# Side-chain substitutions in a minibinder against a putative quinol monooxygenase

The target was a putative quinol monooxygenase from Sediminibacterium.

Target sequence: MSQYALNTRFSAHPDKGDELLSLLMKANNIVSAAKGCRLYLISHEAEDKDVFWVNELWDTREDHAISLALDGSKELMVEAAHILAHEPKQVVLTPVGGKGAEG

Starting binder sequence: DIEREFEAFIELLKELKSKTTRAFERFLLNMALDDAEDALDIYRRMKRNGRFDEDDVREFKALYMAMLPQYYVYLESEKQ

Structure prediction before any mutation:
């Protein structure tokens, strides 16, 4: 079974980048305890502190799906509706190798 | 009939998506739609082949588990 990866671009309303970072760090706290989460890297664009990318790596698609139902996940998603200026852009990926892939 | 239930849910999600104007709510509905459509495709393949192989069953269950929380978050967000 292949690992499951996602890269997601989040755009906060102008000057709400700190709020978005706080929200993403709360999400990190939830997924860090979740089964199968191997990476949850939060970055802002080098020249725009209101735009973030999250790179995720999961052992399975199932593990990621279960994390969406964990306590706190729903509340964070509802909070996101007030912070995000645009629909997130997300790309689902199948890792095929490299440092970080499968250990 | 599982196939009809998924088709009905997909139609509901499409209708809700056409009415929502909020960016993150649209994103949630899109993710739920993608998962639901993928789950239905897997189910149809298993029916056509007459086999319920372990990997397909696992993937179907994961997609089913993902689409419901996304829809429920949408419902909760819409109330506000």
């Amino acid at each position: 079974m292949s690992q499951y990866a996602l890269n997601t671009r989040f755009s906060a309303h102008p000057d709400k980048g700190d709020e978005l970072l706080s929200l993403l760090m709360k999400a990190n706290n939830i997924v860090s305890a979740a089964k199968g989460c191997r990476l949850y890297l939060i970055s802002h664009e080098a020249e725009d502190k209101d735009v973030f990318w999250v790179n995720e790596l999961w052992d399975t698609r199932e593990d990621h799906a279960i994390s969406l139902a964990l306590d706190g996940s729903k509340e964070l998603m509802v909070e996101a509706a007030h912070i995000l200026a645009h629909e997130p852009k997300q790309v689902v990926l199948t890792p095929v190798g490299g440092k970080g892939a499968e250990g | 009939d599982i196939e009809r239930e998924f088709e009905a849910f997909i139609e509901l999600l499409k209708e809700l998506k056409s009415k929502t104007t909020r960016a993150f709510e649209r994103f949630l509905l899109n993710m739920a739609l993608d998962d639901a459509e993928d789950a239905l495709d897997i189910y149809r393949r298993m029916k056509r082949n007459g086999r319920f192989d372990e990997d397909d069953v696992r993937e179907f269950k994961a997609l089913y588990m993902a689409m419901l929380p996304q829809y429920y978050v949408y419902l909760e967000s819409e109330k506000q």

All structures of the complex were modelled, and the binding outcomes drawn from them are predictions, not measurements.

1. The first candidate carried R26M, M31I and S77T. In the starting binder, Arg26 lay against target Glu87, while Met31 and Ser77 grazed target Gln90 and Ala81, respectively. It ranked about the same, so the starting design remained the reference. Thr77 settled against target Val78 and Ala81, a gain perhaps offset by binder Pro69 leaving target Ala69.

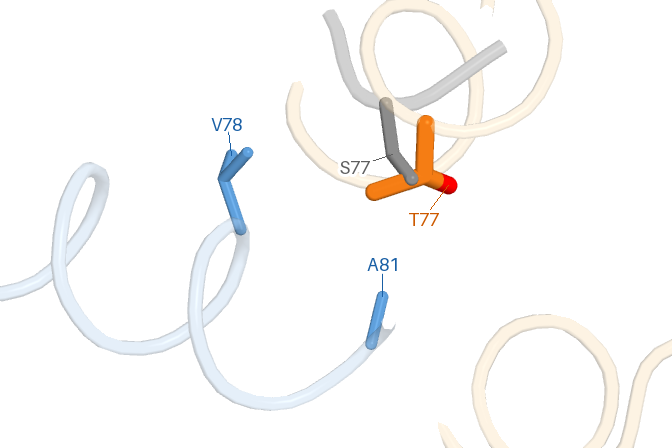
S77T beside target Val78 and Ala81, with the old side chain in gray, the new one in orange and target residues in blue. Dashes in these pictures mark polar contacts in a single prediction; some don't hold up in repeat predictions, and the text doesn't count them.

2. P69T replaced a proline in the binder's third helix that rested on target Ala69. The candidate ranked better and became the reference. Thr69 contacted target Lys74 instead, as did binder Tyr72. Proline lacks a backbone amide hydrogen, so its removal may have let the helix sit more favorably.

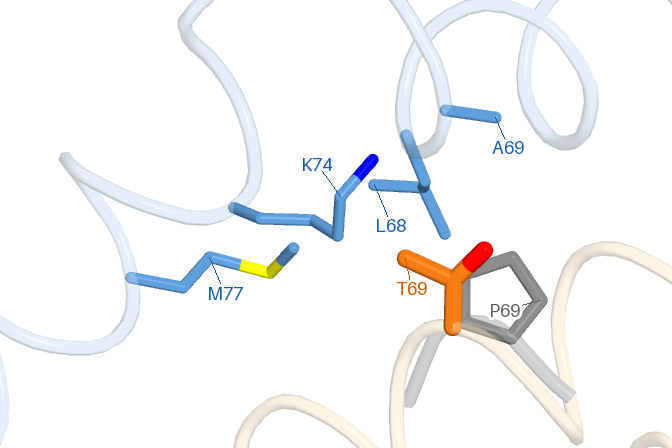
P69T with target Leu68, Ala69, Lys74 and Met77.

3. R26K exchanged a second-helix arginine that now formed a salt bridge with target Glu87. The substitution was expected to make little difference and was not kept. Lys26 touched Glu87 without the bridge, suggesting that this ion pair contributed little.

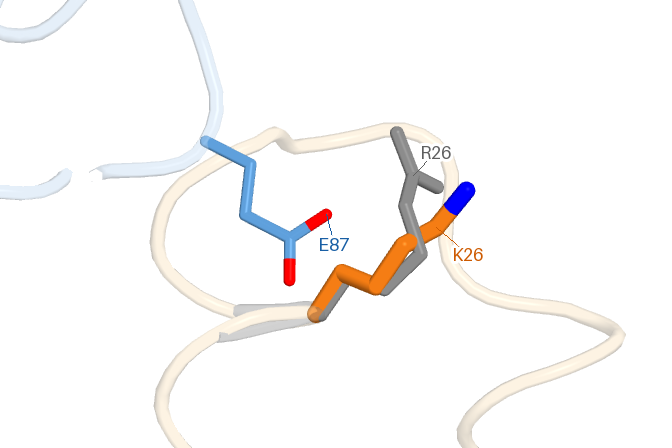
R26K beside target Glu87.

4. F60H altered a third-helix phenylalanine with no persistent target contact. The ranking hardly moved, and the reference stood. His60 was equally uninvolved in the interface, which probably explains the indifference.

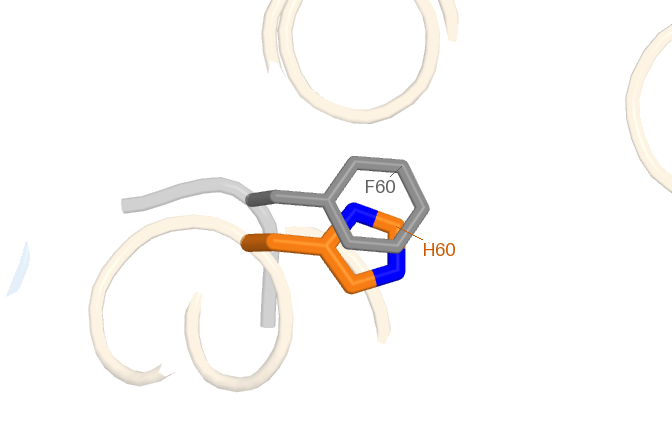
F60H, with no target residue near enough to draw.

5. F24Q and F27Y changed two aromatics in the second helix. Phe24 had occupied a hydrophobic patch of target Met77, Ala80, Ala81, Leu84 and Pro88, and Phe27 had covered target Glu87, Pro88 and Gln90. By the model, the candidate was about as likely to bind, and it was set aside. Gln24 hydrogen-bonded to the Met77 backbone and Tyr27 to Gln90, but they gave up Pro88 and Glu87, respectively. New bonds may have balanced lost packing.

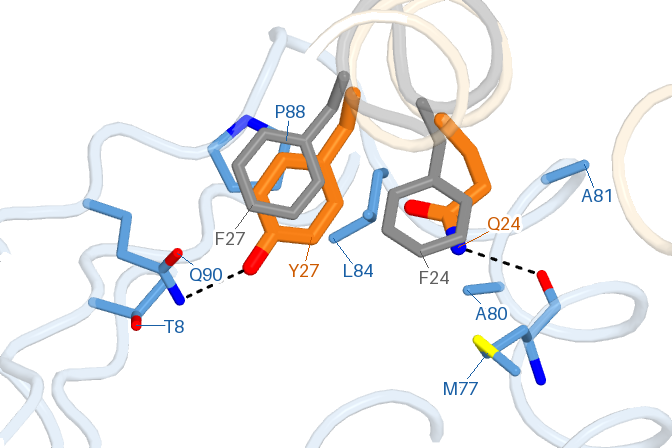
F24Q and F27Y with target residues including Met77, Leu84, Pro88 and Gln90.

6. N30R and D35N replaced an asparagine hydrogen-bonded to target Glu87 and an aspartate salt-bridged to target Arg61. The pair was expected to enhance affinity and was adopted. Arg30 formed a salt bridge with Glu87 and a hydrogen bond to the backbone of target Pro88, while Asn35 held Arg61 through a hydrogen bond. Arginine's reach and charge plausibly suited this site, although neither substitution was tested alone.

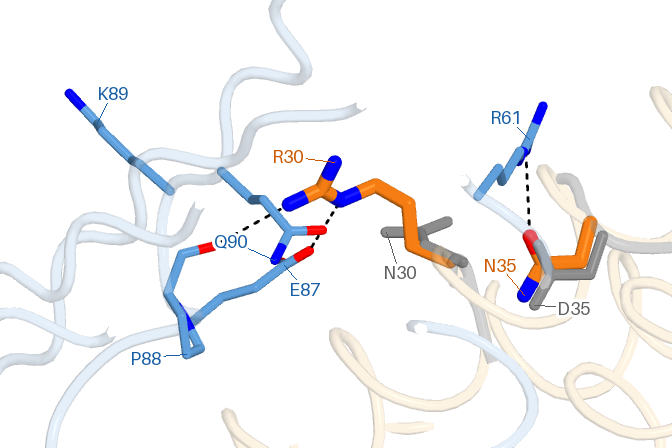
N30R and D35N with target residues including Arg61, Glu87 and Pro88.

7. R26Y, R58S and V73Q came together. Binder Arg26 had paired with target Glu87, Arg58 had brushed target Glu62, and Val73 had packed against target Lys74 and Met77. The candidate ranked worse and was discarded. Ser58 gained a hydrogen bond to Glu62 and Gln73 one to the backbone of target Leu68, but Tyr26 could not form the salt bridge and Gln73 lost Lys74. Replacing valine with a polar group beside methionine may have been costly, though that effect was not isolated.

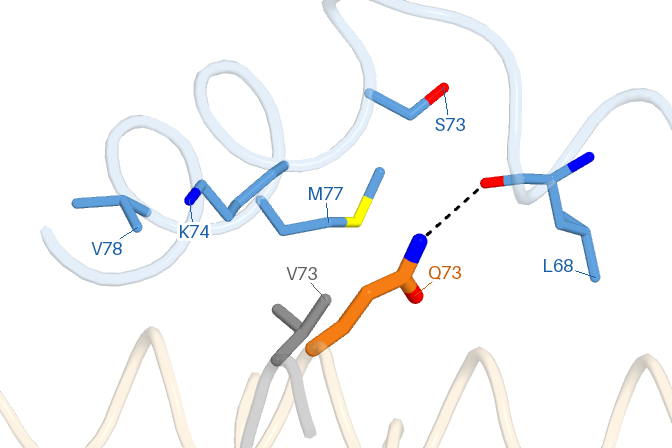
V73Q with target Leu68, Ser73, Lys74, Met77 and Val78.

8. The next candidate combined A23N, F24M and Q80N. Binder Ala23 had touched target His86 and Glu87, Phe24 had filled the hydrophobic patch, and the terminal Gln80 had hydrogen-bonded to target His82. Predicted binding was essentially unchanged, and none was retained. Asn23 bonded to the backbone of target Leu84, Ala85 and Glu87, but Met24 lost target Pro88 and Asn80 lost His82, possibly cancelling the gain.

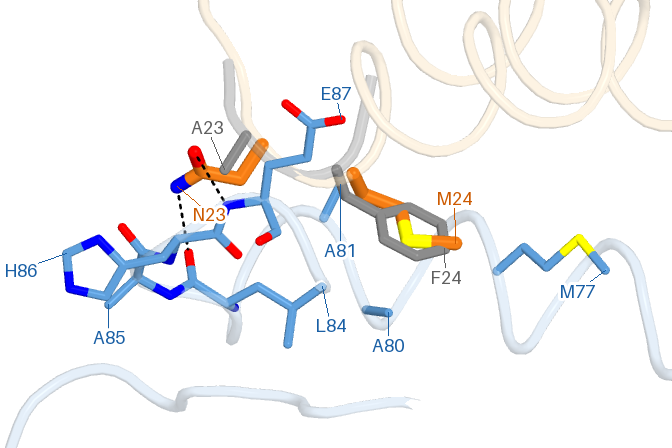
F24M and A23N with target residues including Met77, Leu84, Ala85 and Glu87.

9. F24Y and F27W changed the aromatics on the hydrophobic patch and around target Pro88, while E59K replaced a third-helix glutamate lying against the like-charged target Glu62. The set was expected to help and was carried forward. Tyr24 hydrogen-bonded to the backbone of target Met77 while, unlike glutamine, keeping Pro88. Trp27 preserved phenylalanine's contacts, and Lys59 touched Glu62 without a salt bridge. Relief of repulsion, the added bond and the larger ring could each have contributed.

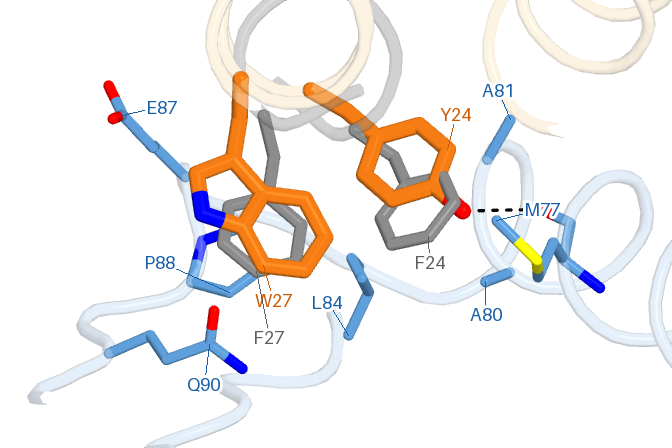
F24Y and F27W with target residues including Met77, Leu84, Pro88 and Gln90.

10. R58Y replaced a third-helix arginine that only skimmed target Glu62. By the model this candidate was more likely to bind, and it became the reference. Tyr58 lay against target Glu62 and Ile66 and hydrogen-bonded to target Asp63. Binder Met65 and Thr69 also gained contact with target Ala69 and Leu68, respectively. A ring with a polar tip seemed to suit this partly acidic, partly hydrophobic surface.

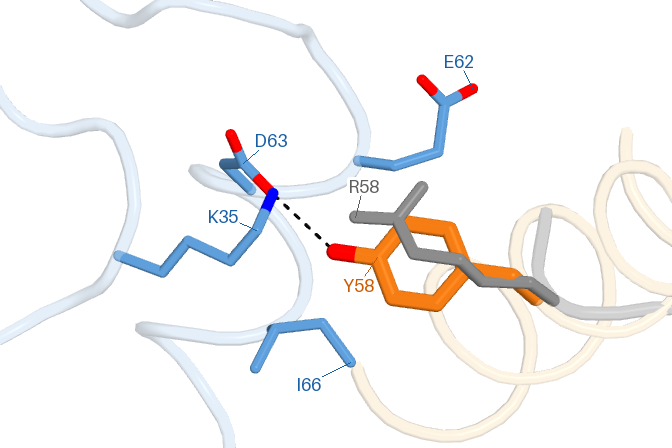
R58Y with target Lys35, Glu62, Asp63 and Ile66.

11. Q80T shortened the binder's terminal side chain, which both touched and hydrogen-bonded to target His82. The candidate ranked level with the reference, so glutamine stayed. Thr80 kept the contact without the bond, implying that the bond mattered little.

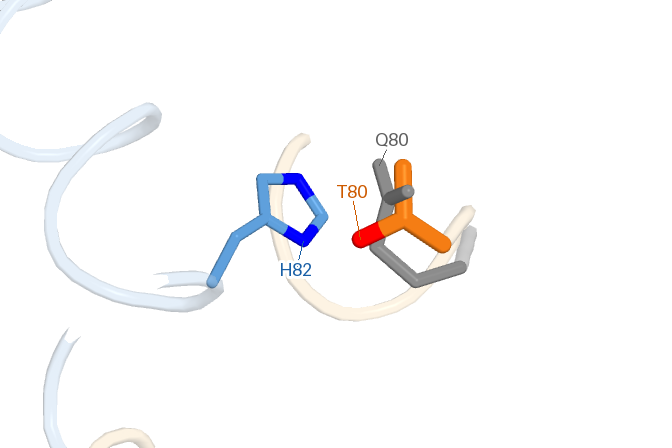
Q80T beside target His82.

12. A23P and M65L changed binder residues resting on target Glu87 and Ala69, respectively. A better ranking followed, and both were kept. Pro23 still met Glu87, whereas Leu65 scarcely reached Ala69, so the contacts did not explain the improvement.

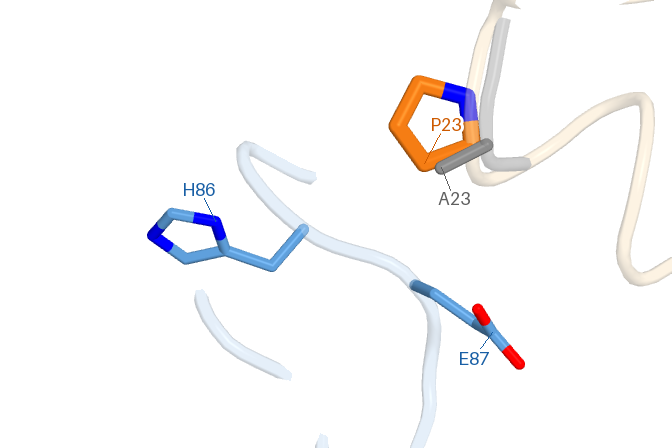
A23P beside target His86 and Glu87.

13. W27I put a smaller, branched side chain in place of the tryptophan spanning target Glu87, Pro88 and Gln90. The candidate ranked far worse and was rejected. The binder could no longer be placed reliably on the target. Since phenylalanine, tyrosine and tryptophan had all been accommodated, this position probably needed a broad aromatic face.

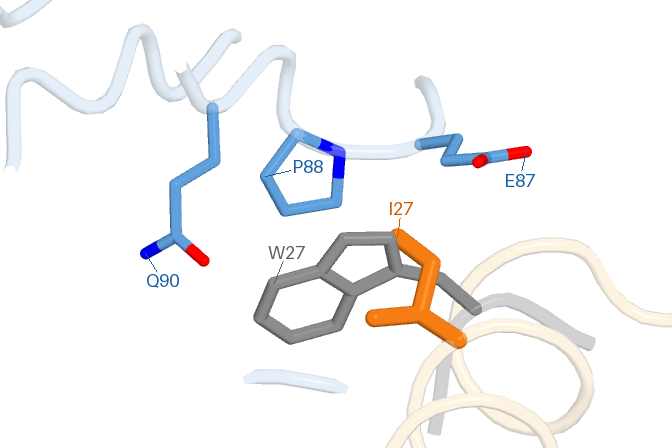
W27I with target Glu87, Pro88 and Gln90.

14. P23H and D38Y removed the proline on target Glu87 and a second-helix aspartate salt-bridged to target Arg61. Together they were expected to reduce affinity, and the reference stood. His23 and Tyr38 touched the same partners, but the salt bridge was gone. Its loss was a likely cause, though removing the proline may also have mattered.

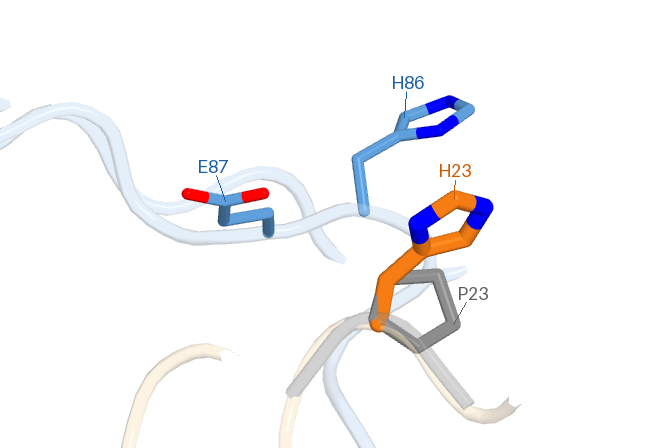
P23H beside target His86 and Glu87.

15. R30Q and M31E altered the arginine paired with target Glu87 and a methionine at the edge of target Gln90. The pair was expected neither to help nor to hurt and was dropped. Gln30 made no lasting contact, Glu31 remained marginal, and binder Trp27 slipped off Gln90. The Arg30 bridge therefore appeared dispensable in this background.

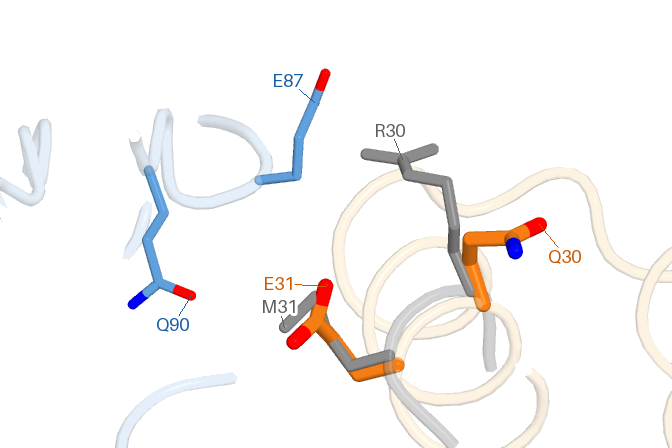
R30Q and M31E with target Glu87 and Gln90.

16. M31K, D34E and Q70L changed three lightly engaged binder residues: Met31 near target Gln90, Asp34 near target Arg61, and Gln70 near target Leu68 and Met77. The candidate ranked better and replaced the reference. Lys31 hydrogen-bonded to Gln90, Leu70 packed against Leu68, and binder Trp27 gained a hydrogen bond to the backbone of target Pro88. Glu34 stayed peripheral, making the other two substitutions the likelier contributors.

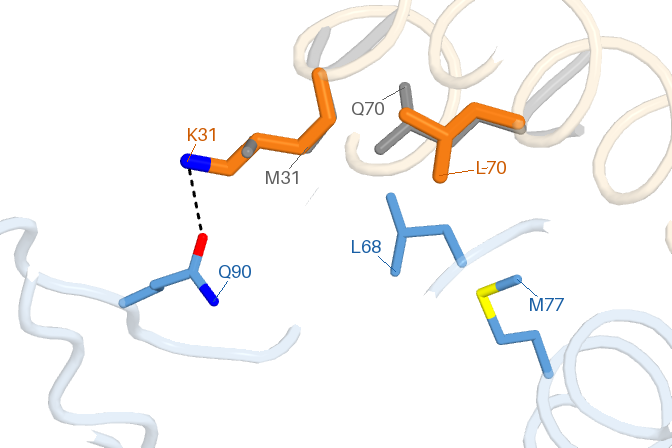
Q70L and M31K with target Leu68, Met77 and Gln90.

Candidate 16 was the best overall, ranking far better than the start, with a confidently predicted interface. It carried A23P, F24Y, F27W, N30R, M31K, D34E, D35N, R58Y, E59K, M65L, P69T and Q70L.

Final binder sequence: DIEREFEAFIELLKELKSKTTRPYERWLLRKALENAEDALDIYRRMKRNGRFDEDDVYKFKALYLAMLTLYYVYLESEKQ

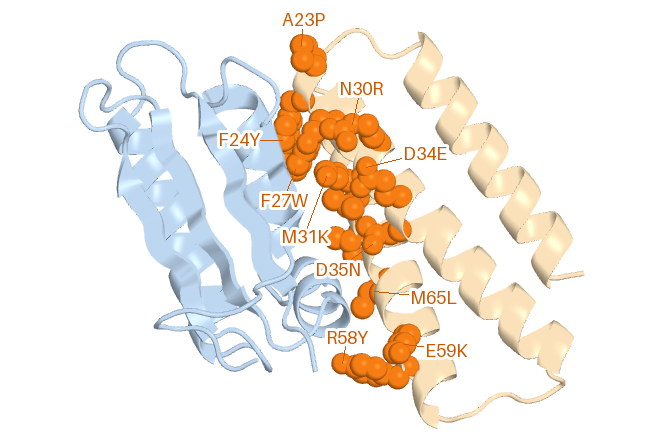
The final complex, with the target in pale blue, the binder in pale orange and side chains that differ from the start as orange spheres.

The predictions favored an interface carried by the binder's second and third helices. On the second, the clearest preference was for an aromatic at position 27, over target Glu87, Pro88 and Gln90. The favored combinations also had tyrosine at 24 on the hydrophobic patch, lysine at 31 bonding to Gln90, and asparagine at 35 with aspartate at 38 facing target Arg61.

On the third helix, they favored tyrosine at 58 against target Glu62, Asp63 and Ile66, and threonine over proline at 69. Less directly, they supported lysine over glutamate at 59, and aliphatic side chains at 70 and 73 for target Leu68 and Met77. They argued against losing the ring at 27 and, more tentatively, against removing the charge at 38 or making 73 polar. Extra hydrogen bonds brought no predicted benefit in candidates that also gave up packing at binder position 24 or 73.